Designing a minibinder for eukaryotic initiation factor 4A-I

The target is eukaryotic initiation factor 4A-I from Mesangiospermae.

Target sequence: MRGASLDLGDTLTSPSPPASHSHLSSGRHFYVAVDRLQFKMETLVDLLGVAGRRPSLPMVICCSSRDELDAVCSAVSNLSFISLSPLYSDQAEAERASILERFRQASTRWIQTHNADPEVESGSVDSKSCMIVVTDACLPLAASGESPLMARVLINYELPTKKETYFRRMSTCLAADGIVINMVVGGEVVTLKGLEESSGLVIAEMPINISEIL

Starting binder: DIDALERAVERLRDRNPEGSEELQFRIRLLRRLRRFLYYPDDDFDEEDREFFERVFRRLLRRFRRIVERLQ

The predicted pose of the binder on its target:
Amino acid sequence: MRGASLDLGDTLTSPSPPASHSHLSSGRHFYVAVDRLQFKMETLVDLLGVAGRRPSLPMVICCSSRDELDAVCSAVSNLSFISLSPLYSDQAEAERASILERFRQASTRWIQTHNADPEVESGSVDSKSCMIVVTDACLPLAASGESPLMARVLINYELPTKKETYFRRMSTCLAADGIVINMVVGGEVVTLKGLEESSGLVIAEMPINISEIL
Amino acid sequence: DIDALERAVERLRDRNPEGSEELQFRIRLLRRLRRFLYYPDDDFDEEDREFFERVFRRLLRRFRRIVERLQ
Repeated sequence: MRGASLDLGDTLTSPSPPASHSHLSSGRHFYVAVDRLQFKMETLVDLLGVAGRRPSLPMVICCSSRDELDAVCSAVSNLSFISLSPLYSDQAEAERASILERFRQASTRWIQTHNADPEVESGSVDSKSCMIVVTDACLPLAASGESPLMARVLINYELPTKKETYFRRMSTCLAADGIVINMVVGGEVVTLKGLEESSGLVIAEMPINISEIL
Repeated sequence: DIDALERAVERLRDRNPEGSEELQFRIRLLRRLRRFLYYPDDDFDEEDREFFERVFRRLLRRFRRIVERLQ
């Protein structure tokens, strides 16, 4: 049974897309399979332990409810290497604006560090990665003059059921070279396949060595 | 099989502690997936089960190759 399911079944792709580099190389869209919902938070924390120790790394976690946002924020606040800011309803406009501006500044520091600008000196080894946790209702609004977040990593903690939600999270939160990681639990495989089919995207299994995609 | 890989990863951690964190993450994922395959919930349909079984087998195979290369 060596590879019957490896060629295409596990990637949820089948047709011949015109630019199909994603399932033969590092693409932009990935999933992490989690067997059960009760282990989803633990898996998120494990993932952040291997991905999020990169100084100034700009990350966004998208949730679909306030309860999920609160739970994620509670768990992530225990991680000393991440600077966390939530975006939710009923938040003061000044606080929201401050969070958005700080994240934009962190993303700028990330870009400067990775463009080999050694005179900046702000990229110390002890700099924290920077994270926003946000619900769909609170994503940046271009119509309101808010700039995209420009994250290097976008984590869909709850898998979107509609391509419109998936694309809106990307367009508001993801940098041009950013990656999306989707957490998929048991019971969501049909949703994942449907999302791939409706969006035309290839969502591949995350590689064993995450440094290949970061 | 997984137990042998876990022991190999522990030996690799002794040689290269920094490089072992990603391997440890994957061991934890494999353990969670194996437990699901042994004790499946009645709520999951056959397509879910086949998907998670394929993921488990692929991760195990790829992980075994990586561990063998590093030894």

All structures and binding outcomes here are computed predictions, and none has been measured experimentally.

1. What happens when the starting binder takes F51Y? Predicted binding is reduced, so the start remains the running best. Binder Phe51, in helix 3, rests against target Tyr31, Val189 and Leu192, whereas the tyrosine design cannot be placed reliably. The added hydroxyl may suit this largely nonpolar patch poorly.

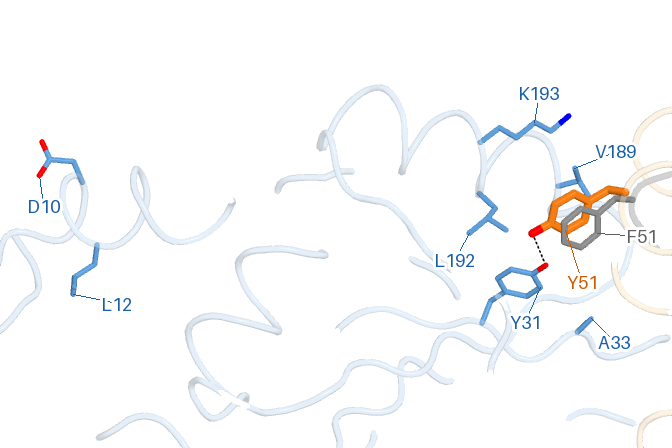
F51Y, with the old side chain gray, the new one orange, and target residues including Tyr31, Val189 and Leu192 blue. Here and below, any dashes link polar atoms that lie close in one sampled model; the discussion ignores those that don't recur across predictions.

2. How do R32D and L33I fare in helix 2? They greatly reduce predicted binding and are dropped. Binder Arg32 forms salt bridges with target Glu42 and Asp46, hydrogen-bonds to Thr43 and lies against Phe39, while binder Leu33 only grazes the target. No dependable complex emerges afterwards. Repulsion between aspartate and the acidic patch is plausible, though neither substitution is tested alone.

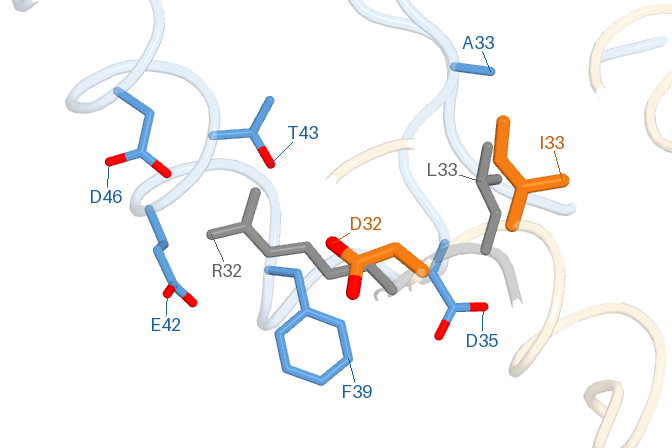
R32D and L33I near target Asp35, Phe39, Glu42, Thr43 and Asp46.

3. What does R26H do in the same helix? Predicted binding is improved, making this the running best. Binder Arg26 hydrogen-bonds to the backbone of target Pro207 and Ile208. Histidine keeps the bond to Ile208 and the packing against it. A shorter, less flexible side chain may be easier to hold in place, but no new contact explains the gain.

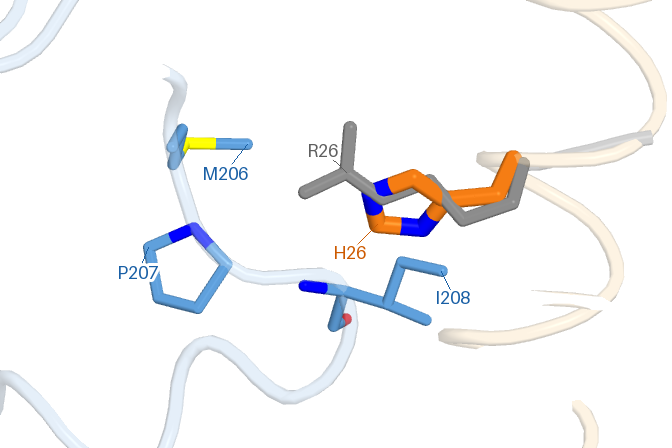
R26H beside target Met206, Pro207 and Ile208.

4. What follows from replacing two phenylalanines through F36Q and F52I? Predicted binding is reduced, and neither is kept. In helix 2, binder Gln36 retains target Asp35 but loses Arg36. In helix 3, binder Phe52 covers target Ala33, Val34, Val185, Gly186 and Val189, while isoleucine merely brushes Val34. That lost packing is a likely cause, although neighbouring contacts also shift.

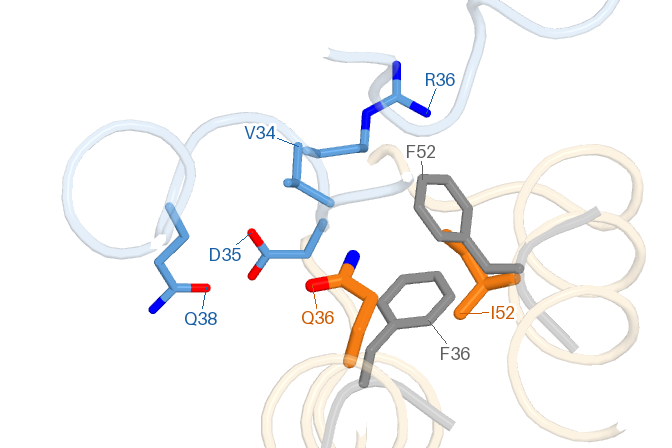
F52I and F36Q near target Val34, Asp35 and Arg36, with the old binder laid onto the new pose.

5. How does helix 2 take R28K with F36L? Predicted binding is essentially unchanged, and the running best stays. Binder Lys28 preserves arginine's salt bridge to target Asp46, without its packing. Binder Leu36 touches target Asp35 but no longer Arg36. The retained charge and contact appear sufficient.

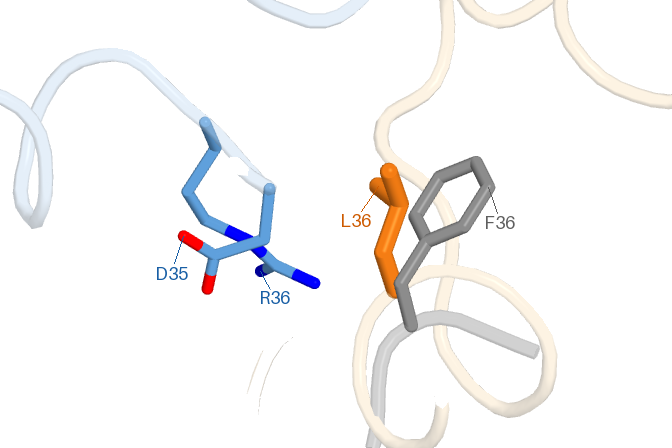
F36L beside target Asp35 and Arg36.

6. What about L59I and R62K in helix 3? The pair improves predicted binding and is carried forward. Binder Ile59 has less contact with target Ile208 than leucine has. However, binder Lys62 forms a salt bridge with target Glu205 and leans on Ile208, both of which arginine only skims. Binder Phe25 and His26 also gain packing, so the benefit may be distributed.

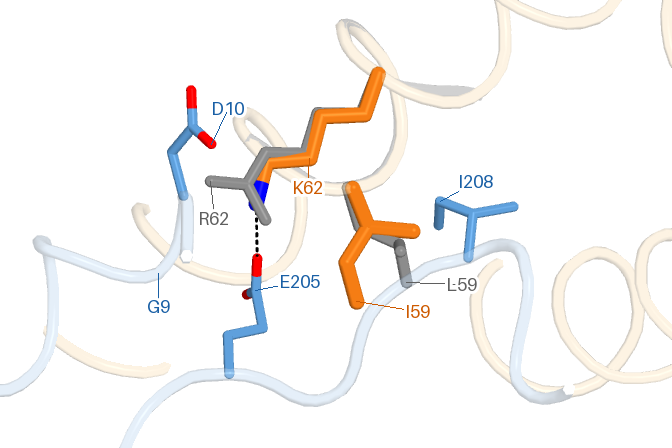
R62K and L59I near target Glu205 and Ile208, with the old binder laid onto the new pose.

7. Where do E18Q and F51W lead? Predicted binding is improved, and both join the running best. Binder position 18, in helix 2, has no consistent partner before or after. Binder Trp51 keeps phenylalanine's contacts and adds target Ala33 and Val184. The larger ring probably fills this hydrophobic patch better, though its effect is not isolated.

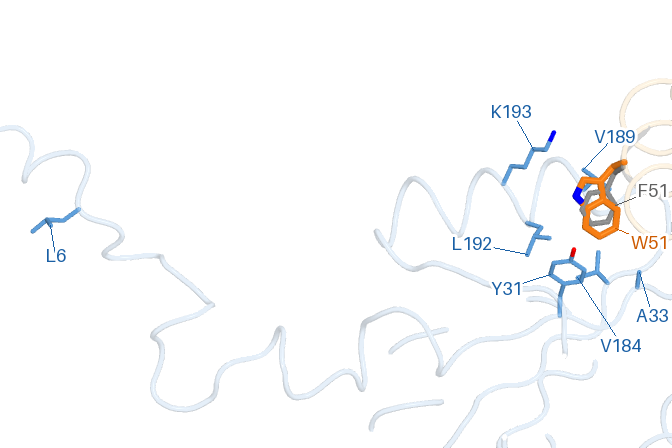
F51W among target Tyr31, Ala33, Val184, Val189 and Leu192.

8. How do W51M and R58N affect the design? Predicted binding is sharply reduced, so both are discarded. Binder Met51 loses target Ala33, Val184 and Leu192. Further along helix 3, binder Arg58 hydrogen-bonds to target Tyr31 and pairs with the charge of Glu205, whereas asparagine offers only a hydrogen bond to Glu205. Either loss could contribute.

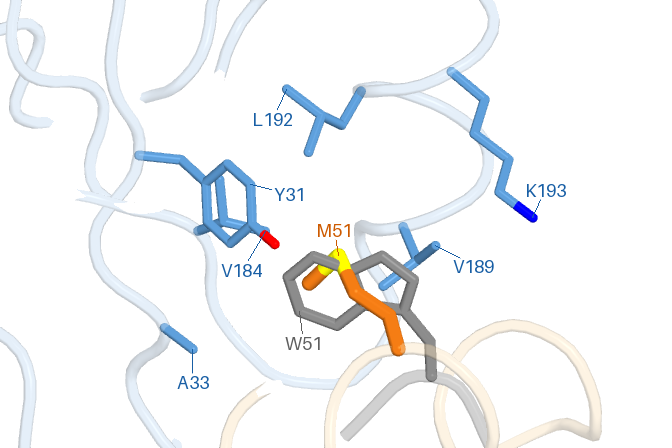
W51M among target Tyr31, Ala33, Val184, Val189 and Leu192.

9. What comes of R32E together with K62R? Predicted binding is greatly reduced, and the running best stands. Beforehand, binder Arg32 forms salt bridges with target Glu42 and Asp46, as binder Lys62 does with target Glu205. Afterwards, the binder's placement is uncertain. As in design 2, an acid facing acids is the suspect, although undoing the lysine may also matter.

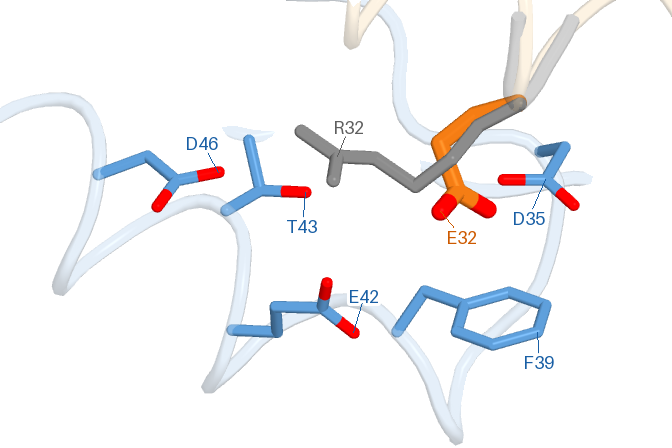
R32E near target Asp35, Glu42 and Asp46, with the variant laid onto the earlier design's pose.

10. What if H26V and W51V put valine in both contacting helices? This strongly reduces predicted binding, and neither is retained. Binder His26 contacts target Ile208 and Ile210, and binder Trp51 spans the hydrophobic patch, but the valine design yields no trustworthy arrangement. Valine is probably too short to stand in for one or both rings.

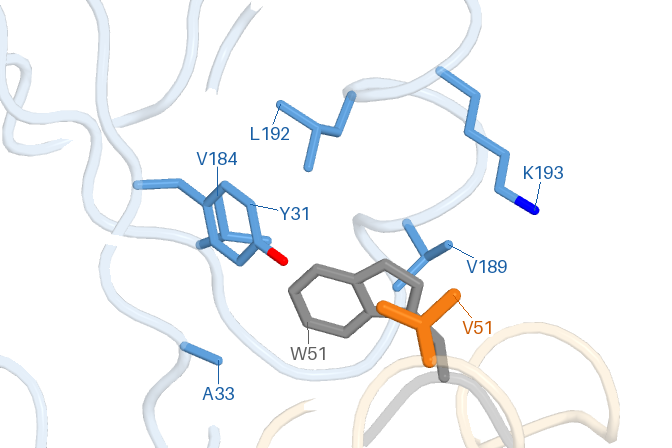
W51V among target Tyr31, Ala33, Val184, Val189 and Leu192.

11. Do L23S and F36Y make a difference in helix 2? Predicted binding is about unchanged, so they are left behind. Binder Leu23 has only faint contact with target Ile208 and Asn209, and serine has no stable partner. Binder Tyr36 keeps target Asp35 while losing Arg36. Both positions seem fairly tolerant.

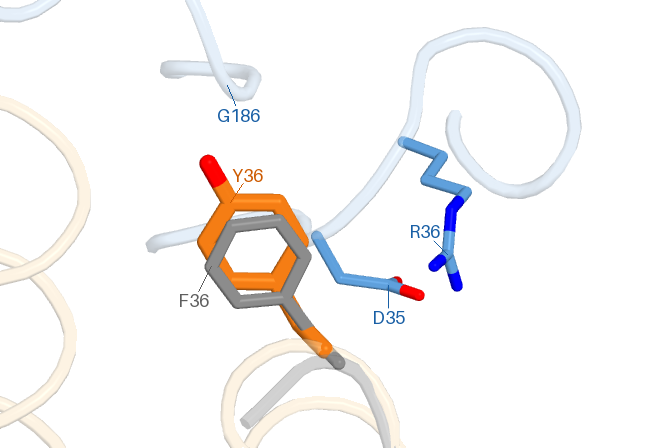
F36Y near target Asp35, Arg36 and Gly186.

12. What is the effect of E21T with V55E? Predicted binding is reduced by a wide margin, and both are dropped. Binder position 21, in helix 2, grazes target Val50 either way. In helix 3, binder Val55 sits against target Tyr31. Glutamate keeps that contact and adds a hydrogen bond, but brings negative charge close to target Glu205. Repulsion plausibly outweighs the bond, and binder Glu22 also loses hydrogen bonds to the target backbone.

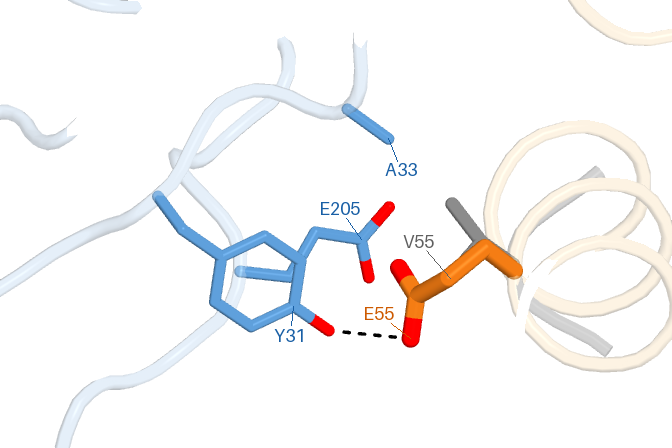
V55E beside target Tyr31, Ala33 and Glu205.

13. How does the binder respond to R32Y and F44Q? Predicted binding is roughly unchanged, leaving the running best in place. Binder Tyr32 trades arginine's salt bridges for packing against target Phe39 and a hydrogen bond to Glu42. Binder loop position 44 loses its contact with target Gly186. Positive charge at binder position 32 therefore seems dispensable when other interactions replace it.

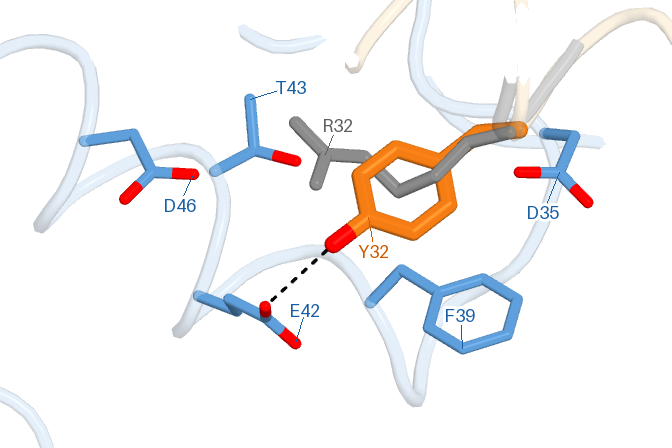
R32Y near target Phe39, Glu42, Thr43 and Asp46.

14. What happens when F36L is paired with V55T? Predicted binding is practically unchanged, and the pair is not adopted. Binder Leu36 meets target Asp35 and Arg36, as phenylalanine does, while binder Thr55 has lighter contact with target Tyr31 than valine has. Being neutral and valine-sized, threonine presumably avoids glutamate's charge conflict.

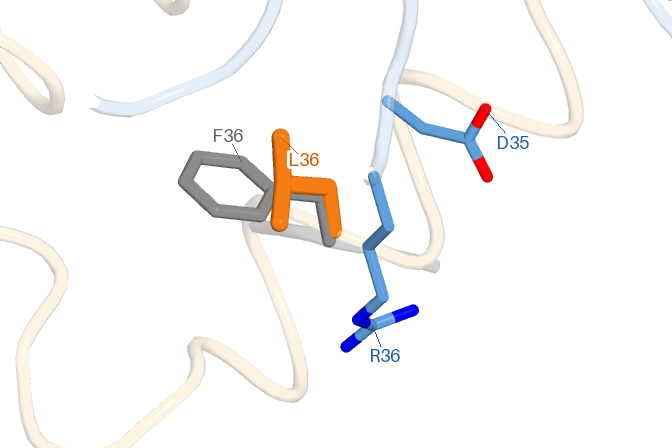
F36L next to target Asp35 and Arg36.

15. What do R35N and E47V bring? Predicted binding is improved, and both are kept. Binder position 35, in helix 2, only brushes target Arg36 before and after. In helix 3, binder position 47 gives up a salt bridge to target Lys193 for light contact with Val189, Val190 and Lys193. Binder Arg32 gains a salt bridge to target Asp35. Less positive charge near target Arg36 may help, as may a nonpolar neighbour for the target's valines.

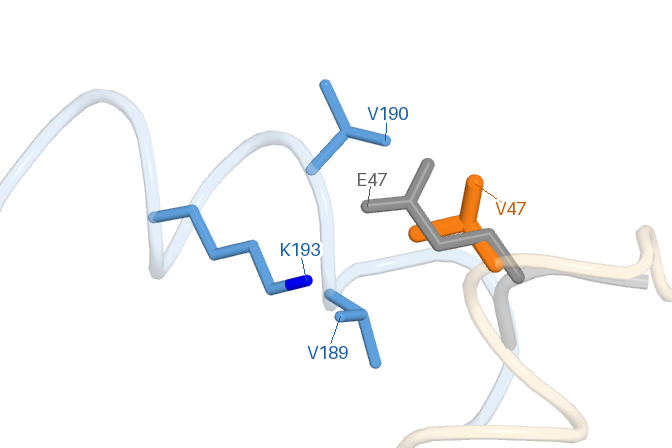
E47V near target Val189, Val190 and Lys193.

16. How does F36L do alongside R58S? Together they improve predicted binding and enter the running best. Binder Leu36 keeps target Asp35 and Arg36 but loses Gly186. Binder Ser58 replaces arginine's links to target Tyr31 and Glu205 with a hydrogen bond to Glu205. These changes do not readily explain the gain. It may arise nearby, where binder Asn35 now hydrogen-bonds to target Arg36 and binder Val47 settles against target Val189.

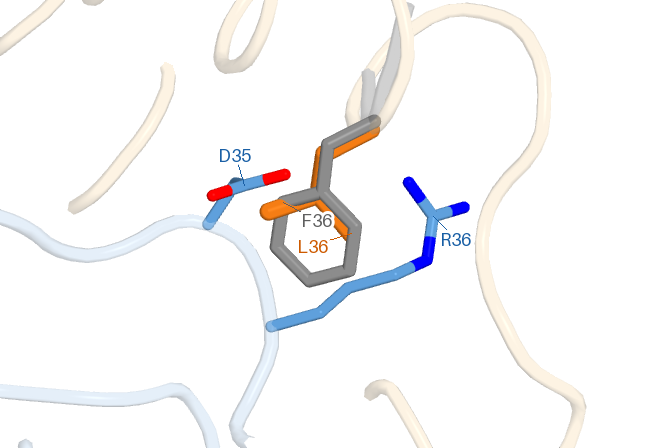
F36L beside target Asp35 and Arg36, with the old binder laid onto the new pose.

17. What results from R28K with F63T? Predicted binding is improved, and both are carried forward. Binder Arg28 pairs only with target Asp46, whereas lysine bridges Glu42 and Asp46 and packs against the latter. Meanwhile, binder Arg32 loses its bridge to target Asp46, and binder position 63, in helix 3, largely withdraws from target Ile208. Lysine may fit the acidic patch well, but design 5 includes it without gain, so its partner or the background could matter.

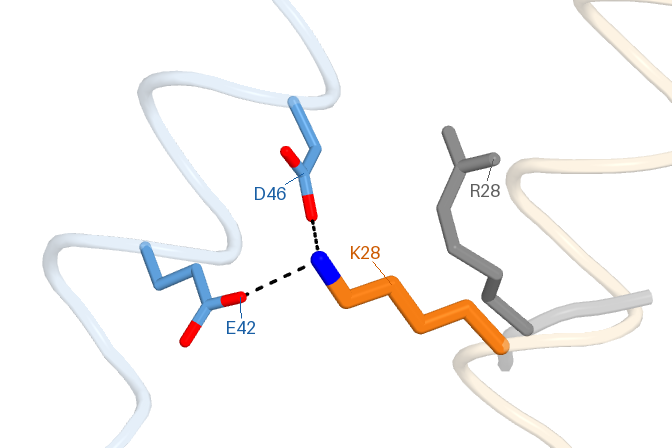
R28K beside target Glu42 and Asp46.

Design 17 is the overall best, with predicted binding greatly improved over the start. It carries E18Q, R26H, R28K, R35N, F36L, E47V, F51W, R58S, L59I, R62K and F63T.

Best binder: DIDALERAVERLRDRNPQGSEELQFHIKLLRRLRNLLYYPDDDFDEVDREWFERVFRSILRKTRRIVERLQ

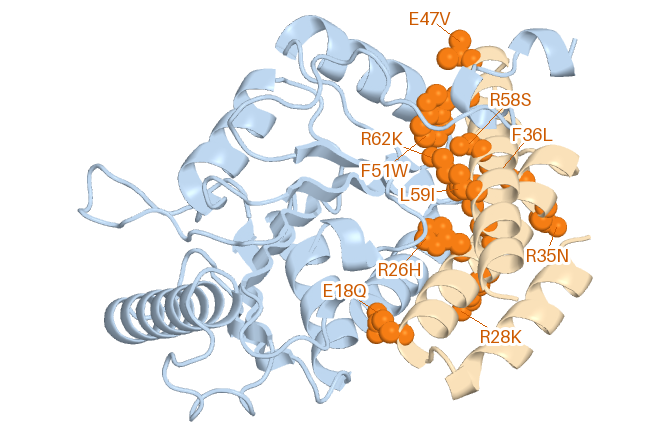
The whole final complex, with the target pale blue, the binder pale orange and side chains that differ from the start as orange spheres.

The predictions favor large aromatic side chains on binder helix 3: Trp51 and Phe52 together cover the target surface around Tyr31, Ala33, Val184, Val185, Val189 and Leu192. Nearby, they favor small neutral residues at binder positions 47 and 55, with binder Ser58 and Lys62 facing target Glu205. On helix 2, they favor binder Lys28 and Arg32 at the acidic patch of target Glu42 and Asp46, though tyrosine seems acceptable at 32. Binder Phe25 supplies packing against target Leu47 and Met206, and binder His26 against target Ile208 and Ile210. Binder position 36 accepts leucine, phenylalanine or tyrosine.

The predictions disfavor acids at binder positions 32 and 55, tyrosine or smaller nonaromatic residues at 51, and isoleucine at 52. Most of these preferences are inferred from paired substitutions, since only F51Y and R26H are tested alone.